# Antibody Fv variants against a PqqD family protein

The binder, an antibody Fv, covered a surface of a PqqD family protein from Priestia where helices lie beside a strand. Hydrophobic side chains lined the middle of this patch, with charged residues and exposed backbone around it.

Target sequence: MTSYIQKGGYEVMEVDSEWVVLNPQAYTVTTLNEVGGYCWKVIENKKTLAEIIKAVAAYYNTEAELIKGDIQHFLNKLIDCGLVEQYAS

Starting heavy and light chains: VH: EVQLVESGAEVKKPGSSVKVSCKASGDTFSLSGYSWVRQAPGQGLEWMGGILIFFGMINYAQKFQGRVTITADESTSTAYMELSSLRSEDTAVYYCARRTPTDSDGDDLRYAMGVWGQGTTVTVSS VL: QSALTQPASVSGSLGQSVTISCTGSSSDVGRLRYVSWYQQHPGKAPNLMIYDTNRASGVSNRFSGSKSGNTASLTISGLQAEDEADYYCSSPGGYDRDVFGGGTKLTVL

Backbone model:
Amino acid sequence: MTSYIQKGGYEVMEVDSEWVVLNPQAYTVTTLNEVGGYCWKVIENKKTLAEIIKAVAAYYNTEAELIKGDIQHFLNKLIDCGLVEQYAS
Amino acid sequence: EVQLVESGAEVKKPGSSVKVSCKASGDTFSLSGYSWVRQAPGQGLEWMGGILIFFGMINYAQKFQGRVTITADESTSTAYMELSSLRSEDTAVYYCARRTPTDSDGDDLRYAMGVWGQGTTVTVSS
Amino acid sequence: QSALTQPASVSGSLGQSVTISCTGSSSDVGRLRYVSWYQQHPGKAPNLMIYDTNRASGVSNRFSGSKSGNTASLTISGLQAEDEADYYCSSPGGYDRDVFGGGTKLTVL
């Protein structure tokens, strides 16, 4: 079972419900809309993929199956940006 | 079935900008990801950047950071790529491509670019 | 320079088999978590052939993908004239980029 959590060492700015996350070590600037920002906030604490999907689906009133692939892709991109850590349990 | 139709060919002067559109049909645009890939004459494929529309997550290849802007308009199901401060070496075919696994089963995600636009030729000359 | 290494060219005779390799250069780029293979004929857009080790819809079973360690392979059996094309591997790279190999020109003799 794999869990995800925000990685430290970045700066965050929220402007008009959009998020800008700076990671100078990875040389990335990541922008997120309101949905992406919500996903980001959900993983302030360690969460499994299933917990993240459930939270996002409930908050935006959408089907978990429709967004499962997109959430996993999003998390993988955040890991690649150096913004999220992945843990096996 | 998703189809991607890109805007027409463009001839540009150095220092100007070009904005290429990519209209998607037959799918849920907002739950999709799109990439922009270019190919200079006789050269290989070069990823420029991409967008995950549902999350508003936009990422650029470092080479293009500061010159490329990727956007999307959900109301028209259209993704855009704008490249500024054009140089002769930006002469290339610009493709949009949609992230799609052709297999919807299982837990693993396949991030292959399964659908490609026809390409937009951009020629930068004085 | 590409972090995925492909041979510049390969050749094979009609009816034979060829294998095109794609090797990652580091754990950040060459982990090969998800490898795709694209075929591109002159003047046309790339076409997805293989995602991970599976054939894309409509792709002939003459095409197969495999991976081991830091190397992915595309094998084309029963070579036909229309297989003459450029072939690219791609994988999610480090630091939020998709990475393409440099491409391999396949010549069918």

All structures and binding outcomes described here were computed, and none was measured. Numbering is sequential along each chain. Binder residues are marked heavy or light, and unmarked residues belong to the target.

In the starting design, heavy F55 of CDR-H2 sat among V35, G36, C39, D70, I71 and F74, flanked by heavy L52 and heavy M57. CDR-H3 lay against the helix bearing H73, and CDR-L3 reached A26, D80 and C81.

## 1. Heavy 56 and 57, light 94

The first candidate combined heavy G56->M, heavy M57->I and light G94->Y, and was disfavored by the calculation. Heavy M57 had rested against T30, L32, F74, K77 and L78, while both glycines had only grazed the target. The variant could not be placed reliably, so its contacts were unknown. Side chains at the glycine positions may have crowded or reshaped the loops. The start remained the running best.

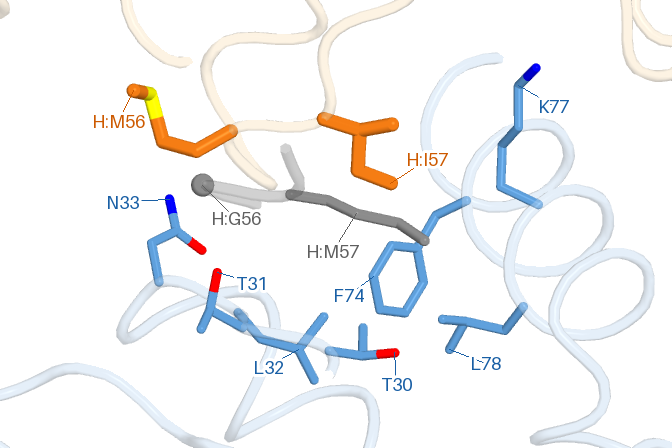
Heavy M57->I and heavy G56->M near L32, N33 and F74, with old side chains in gray, new ones in orange and target residues in blue. Here and below, any dashes link polar atoms that lie close in one sampled model; the text counts only contacts that most of the models share.

## 2. Heavy 31, 99 and 106

Heavy L31->R, heavy R99->N and heavy G106->D gave a large predicted gain. Where leucine had hardly reached the target, heavy R31 formed a salt bridge with D70 and a hydrogen bond to the L66 backbone, as suits a long, positive side chain beside an acid. Heavy N99 drew back from H73, and heavy D106 made a backbone hydrogen bond to Q72. Elsewhere, heavy I58 paired with the backbone of T31. Any of these changes could have contributed, and all three swaps were carried forward.

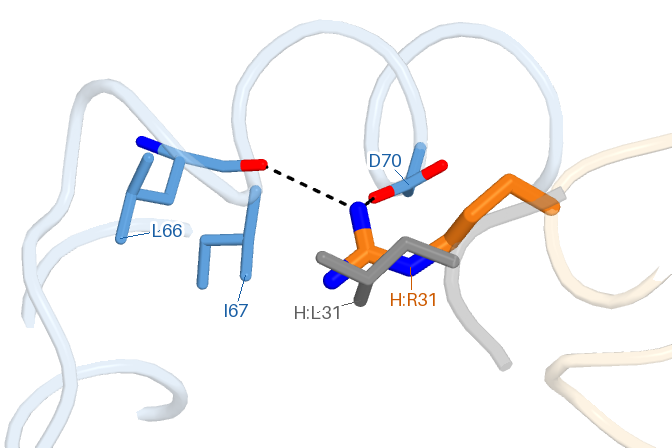
Heavy L31->R beside L66, I67 and D70.

## 3. Heavy 54 and 99, light 96

Heavy F54->Y, heavy N99->I and light D96->T were strongly disfavored. Heavy Y54 kept the backbone hydrogen bond to N33 and the contact with V35, heavy I99 settled against H73, and light T96 brushed T28 instead of A26. These small differences did not explain the result, and the swaps were dropped.

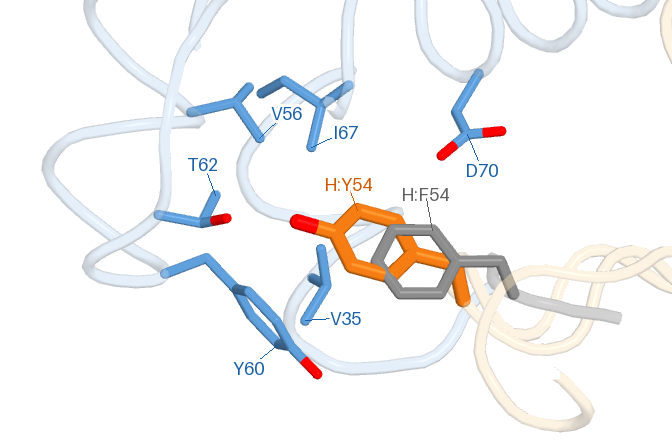
Heavy F54->Y with V35, I67 and D70.

## 4. Heavy 31, 54 and 57

With heavy R31->H, heavy F54->L and heavy M57->A came a predicted gain, making this the running best. Heavy H31 held D70 by a hydrogen bond in place of the salt bridge, and heavy L54 lay against D70 rather than V35. Heavy A57 kept only F74 and K77 from methionine's broad footprint. Meanwhile, heavy L52 reached K77, heavy Q65 met V29, and heavy Y111 bonded to the G69 backbone. Smaller CDR-H2 side chains may have let the Fv seat differently.

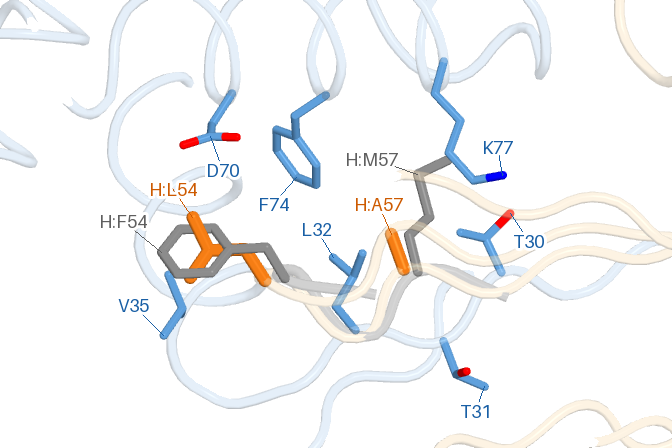
Heavy M57->A and heavy F54->L near V35, D70, F74 and K77.

## 5. Heavy 52, 55 and 58

Heavy L52->I, heavy F55->Y and heavy I58->L produced a large predicted loss and were not kept. Previously, heavy L52 had touched H73, F74 and K77, heavy F55 had filled the pocket between the helices, and heavy I58 had paired with T31. No dependable structure of the new complex emerged. Tyrosine's hydroxyl may have fitted poorly in the largely nonpolar pocket, though altered branching at the other positions could also have mattered.

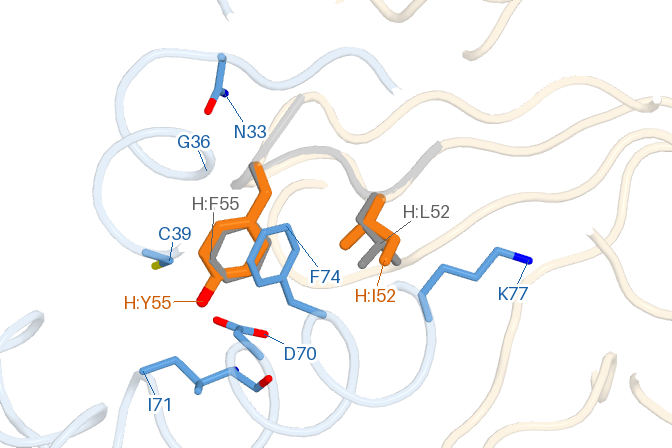
Heavy F55->Y and heavy L52->I with G36, C39, F74 and K77.

## 6. Heavy 31 and 99, light 97

The candidate carrying heavy H31->R, heavy N99->D and light R97->W was favored by the calculation and became the running best. Heavy R31 recovered its bonds to D70 and L66. Heavy D99 added a hydrogen bond to H73 and a salt bridge with K77. Light R97 had lacked a stable contact, whereas tryptophan lay against K77 and C81 and bonded to the K77 backbone. An acid for the lysine's charge and a ring for its hydrocarbon stem plausibly complemented each other.

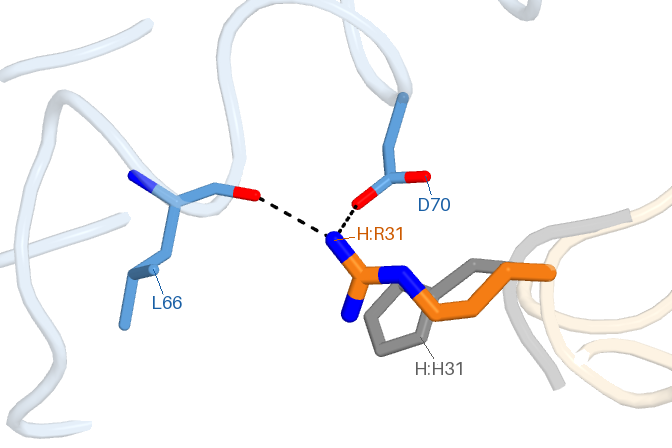
Heavy H31->R next to L66 and D70.

## 7. Heavy 55, 57 and 99

Heavy F55->R, heavy A57->T and heavy D99->T were heavily disfavored, leaving candidate 6 in place. The binding arrangement was too uncertain to assign contacts. Arginine probably suited phenylalanine's hydrophobic pocket poorly, and heavy T99 lacked the charge that had paired with K77. Heavy T57 also added a branched, polar group where alanine had touched F74.

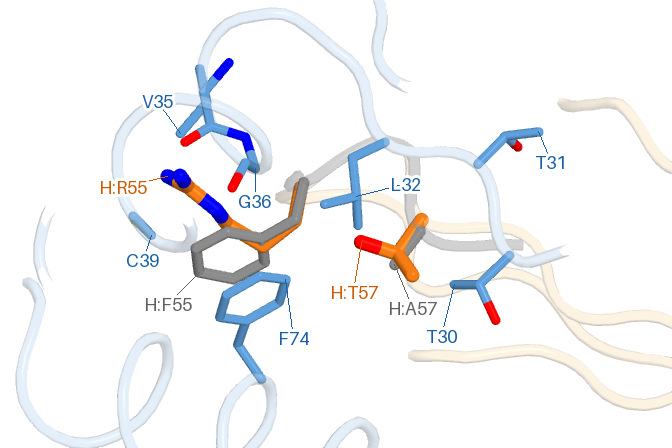
Heavy F55->R and heavy A57->T near L32, V35, C39 and F74, with the variant laid onto the earlier design's pose.

## 8. Heavy 31, 99 and 106

Combining heavy R31->Y, heavy D99->G and heavy D106->E led to a predicted loss. Heavy Y31 merely skimmed D70, heavy G99 gave up H73 and K77, and heavy E106 lost the backbone bond to Q72. Light D98 picked up a salt bridge with K77, but this apparently did not make up for the missing polar contacts. The running best was unchanged.

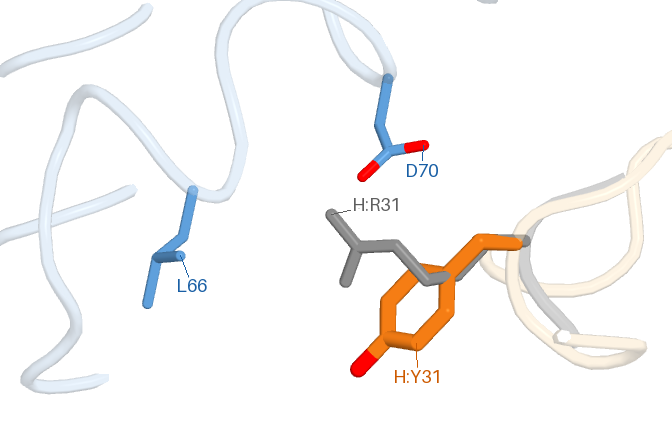
Heavy R31->Y alongside L66 and D70.

## 9. Heavy 55 and 111, light 94

Heavy F55->L, heavy Y111->S and light G94->W were disfavored and set aside. Heavy L55 preserved the backbone pairing with N33 but no longer reached C39 or I71, suggesting an underfilled pocket. Light W94 lost glycine's backbone bond to G82. Heavy S111 stayed against H73 and gained a hydrogen bond to K77, while heavy D99 let go of H73.

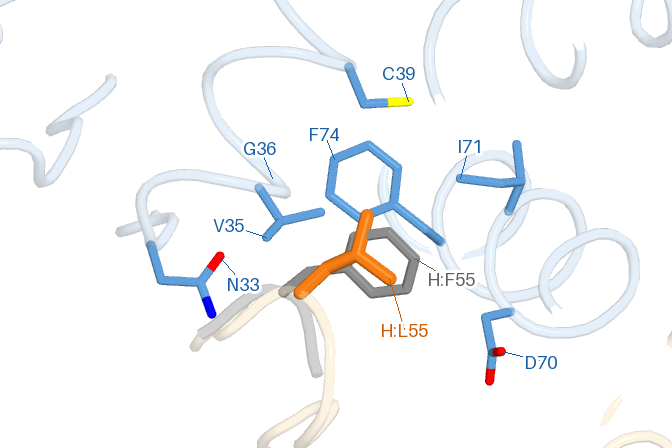
Heavy F55->L among V35, C39, I71 and F74.

## 10. Heavy 55 and 109, light 94

For heavy F55->T, heavy L109->H and light G94->H, the result was a predicted loss. Heavy T55 made backbone bonds with N33 and G36, but its packing shrank to G36 and F74. Light H94 lacked the G82 bond. Heavy H109 gained contacts with G69 and Q72, which seemingly could not compensate, and no swap was retained.

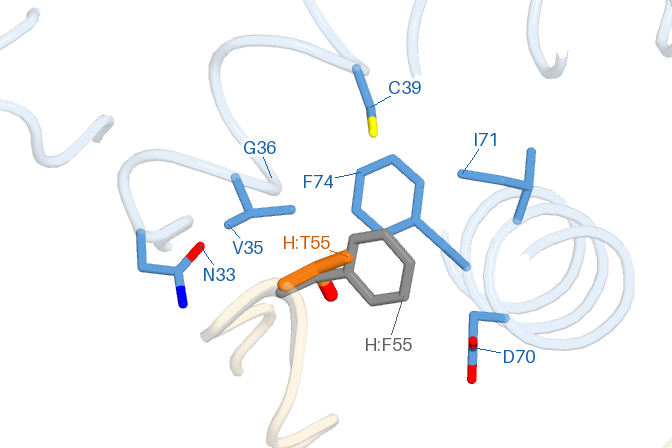
Heavy F55->T with N33, G36 and F74.

## 11. Heavy 31 and 57, light 95

Heavy R31->L, heavy A57->L and light Y95->D left the prediction about level, so candidate 6 stood. Heavy L31 lost the bonds to D70 and L66, while heavy L57 extended beyond F74 to L32 and L78. Light D95 exchanged packing against N23 and A26 for a hydrogen bond to N23. Added hydrophobic contact may have offset the lost salt bridge, or each change may have mattered little.

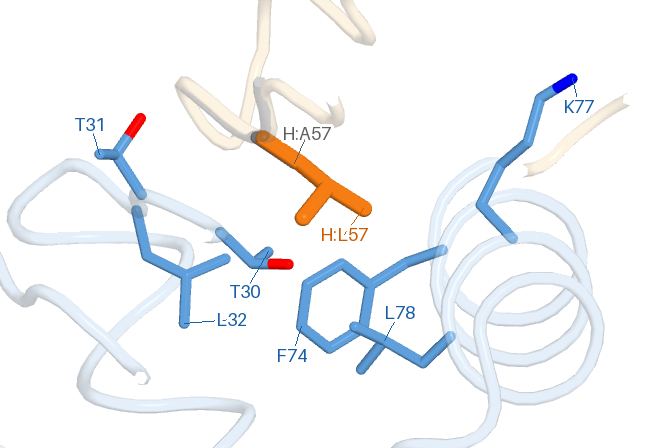
Heavy A57->L beside L32, F74 and L78.

## 12. Heavy 53, 108 and 111

Heavy I53->V, heavy D108->E and heavy Y111->F were roughly neutral in the calculation and were not adopted. Heavy V53 remained at the fringe of N33, and heavy E108 lost only a glancing contact with Q72. Heavy F111 rested on H73 as tyrosine had, suggesting that the hydroxyl was dispensable.

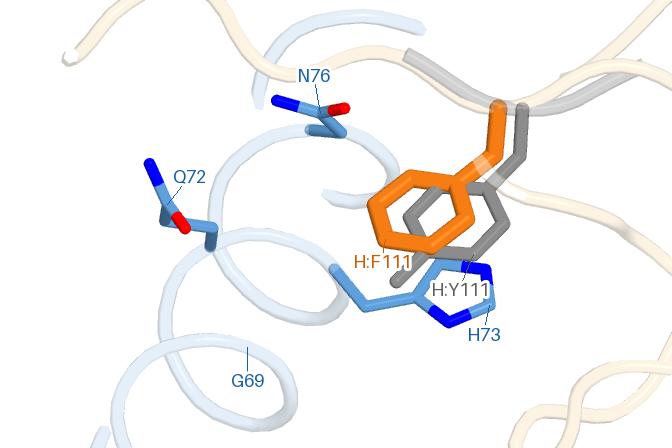
Heavy Y111->F near G69, Q72, H73 and N76.

## 13. Heavy 55 and 56, light 92

Heavy F55->M, heavy G56->D and light P92->T brought a large predicted loss and were discarded. Although hydrophobic, heavy M55 missed C39 and I71. Heavy D56 pressed against N33 and placed its negative charge near E18, a likely source of repulsion. Light T92 kept the contact with D80 and added a hydrogen bond to its backbone, so the heavy-chain swaps seemed the likelier cause.

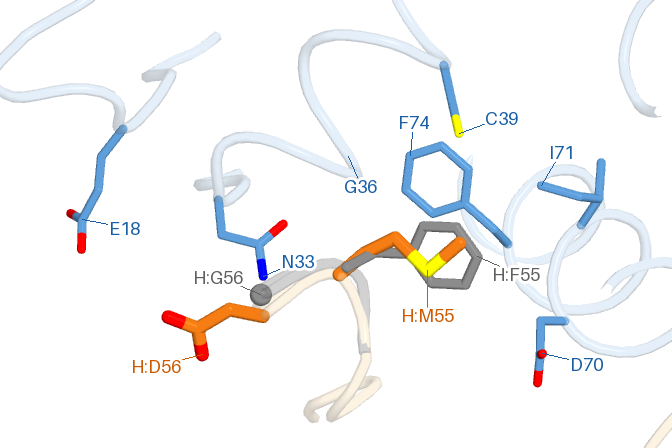
Heavy F55->M and heavy G56->D with E18, N33, C39 and I71.

## 14. Heavy 31, 55 and 110

Together, heavy R31->Y, heavy F55->V and heavy R110->Y were strongly disfavored. Heavy Y31 leaned on D70 without arginine's polar bonds, heavy V55 packed against only G36 and F74, and heavy Y110 lost the hold on N76. Giving up both pocket filling and surrounding hydrogen bonds could account for the size of the predicted loss. The running best stayed as it was.

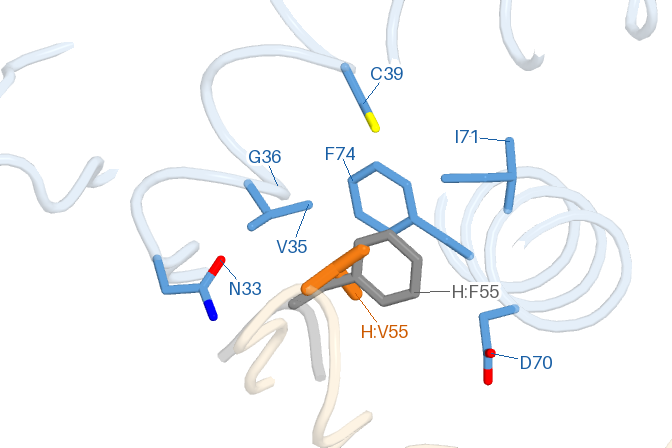
Heavy F55->V among G36, C39, I71 and F74.

## 15. Heavy 54, 57 and 109

Heavy L54->V, heavy A57->L and heavy L109->E made no appreciable predicted difference and were not carried forward. Heavy V54 lost contact with D70, while heavy L57 again reached L32 and L78. The bonds from heavy 54 to N33 and heavy 109 to N76 survived, presumably because they ran through the binder's backbone.

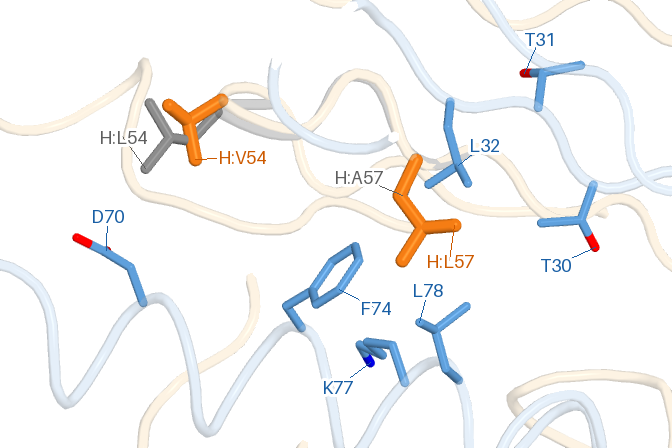
Heavy A57->L and heavy L54->V near L32, D70, F74 and L78.

## What the predictions favored

Candidate 6 was the best overall, with a large predicted gain over the start. Its net swaps were heavy L31->R, heavy F54->L, heavy M57->A, heavy R99->D, heavy G106->D and light R97->W.

Final heavy and light chains: VH: EVQLVESGAEVKKPGSSVKVSCKASGDTFSRSGYSWVRQAPGQGLEWMGGILILFGAINYAQKFQGRVTITADESTSTAYMELSSLRSEDTAVYYCARDTPTDSDDDDLRYAMGVWGQGTTVTVSS VL: QSALTQPASVSGSLGQSVTISCTGSSSDVGRLRYVSWYQQHPGKAPNLMIYDTNRASGVSNRFSGSKSGNTASLTISGLQAEDEADYYCSSPGGYDWDVFGGGTKLTVL

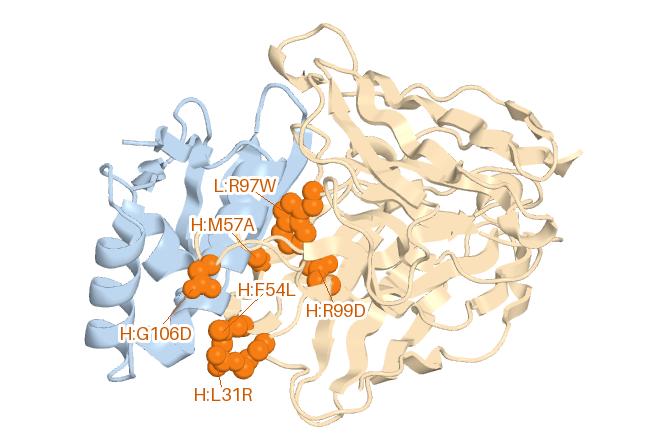
The final complex, with the target in pale blue, the binder in pale orange and side chains that differ from the start as orange spheres.

The final interface was confidently modelled, but swaps always came in groups, so preferences at single positions remained inferences. The most consistent was for phenylalanine at heavy 55, reaching C39 and I71 while its loop paired with the backbones of T31 and N33.

Around that core, the predictions favored an acid at heavy 99 for H73 and K77, and tryptophan at light 97 against K77 and C81. Arginine at heavy 31 complemented D70, although histidine appeared in a favored candidate and leucine in a neutral one. There was latitude for leucine or valine at heavy 54, alanine or leucine at heavy 57, and tyrosine or phenylalanine at heavy 111.

The calculation disfavored every candidate that replaced heavy F55, removed the acid from heavy 99, or put a side chain on heavy G56 or light G94. Those were the changes to avoid, including a negative charge at heavy 56 beside E18.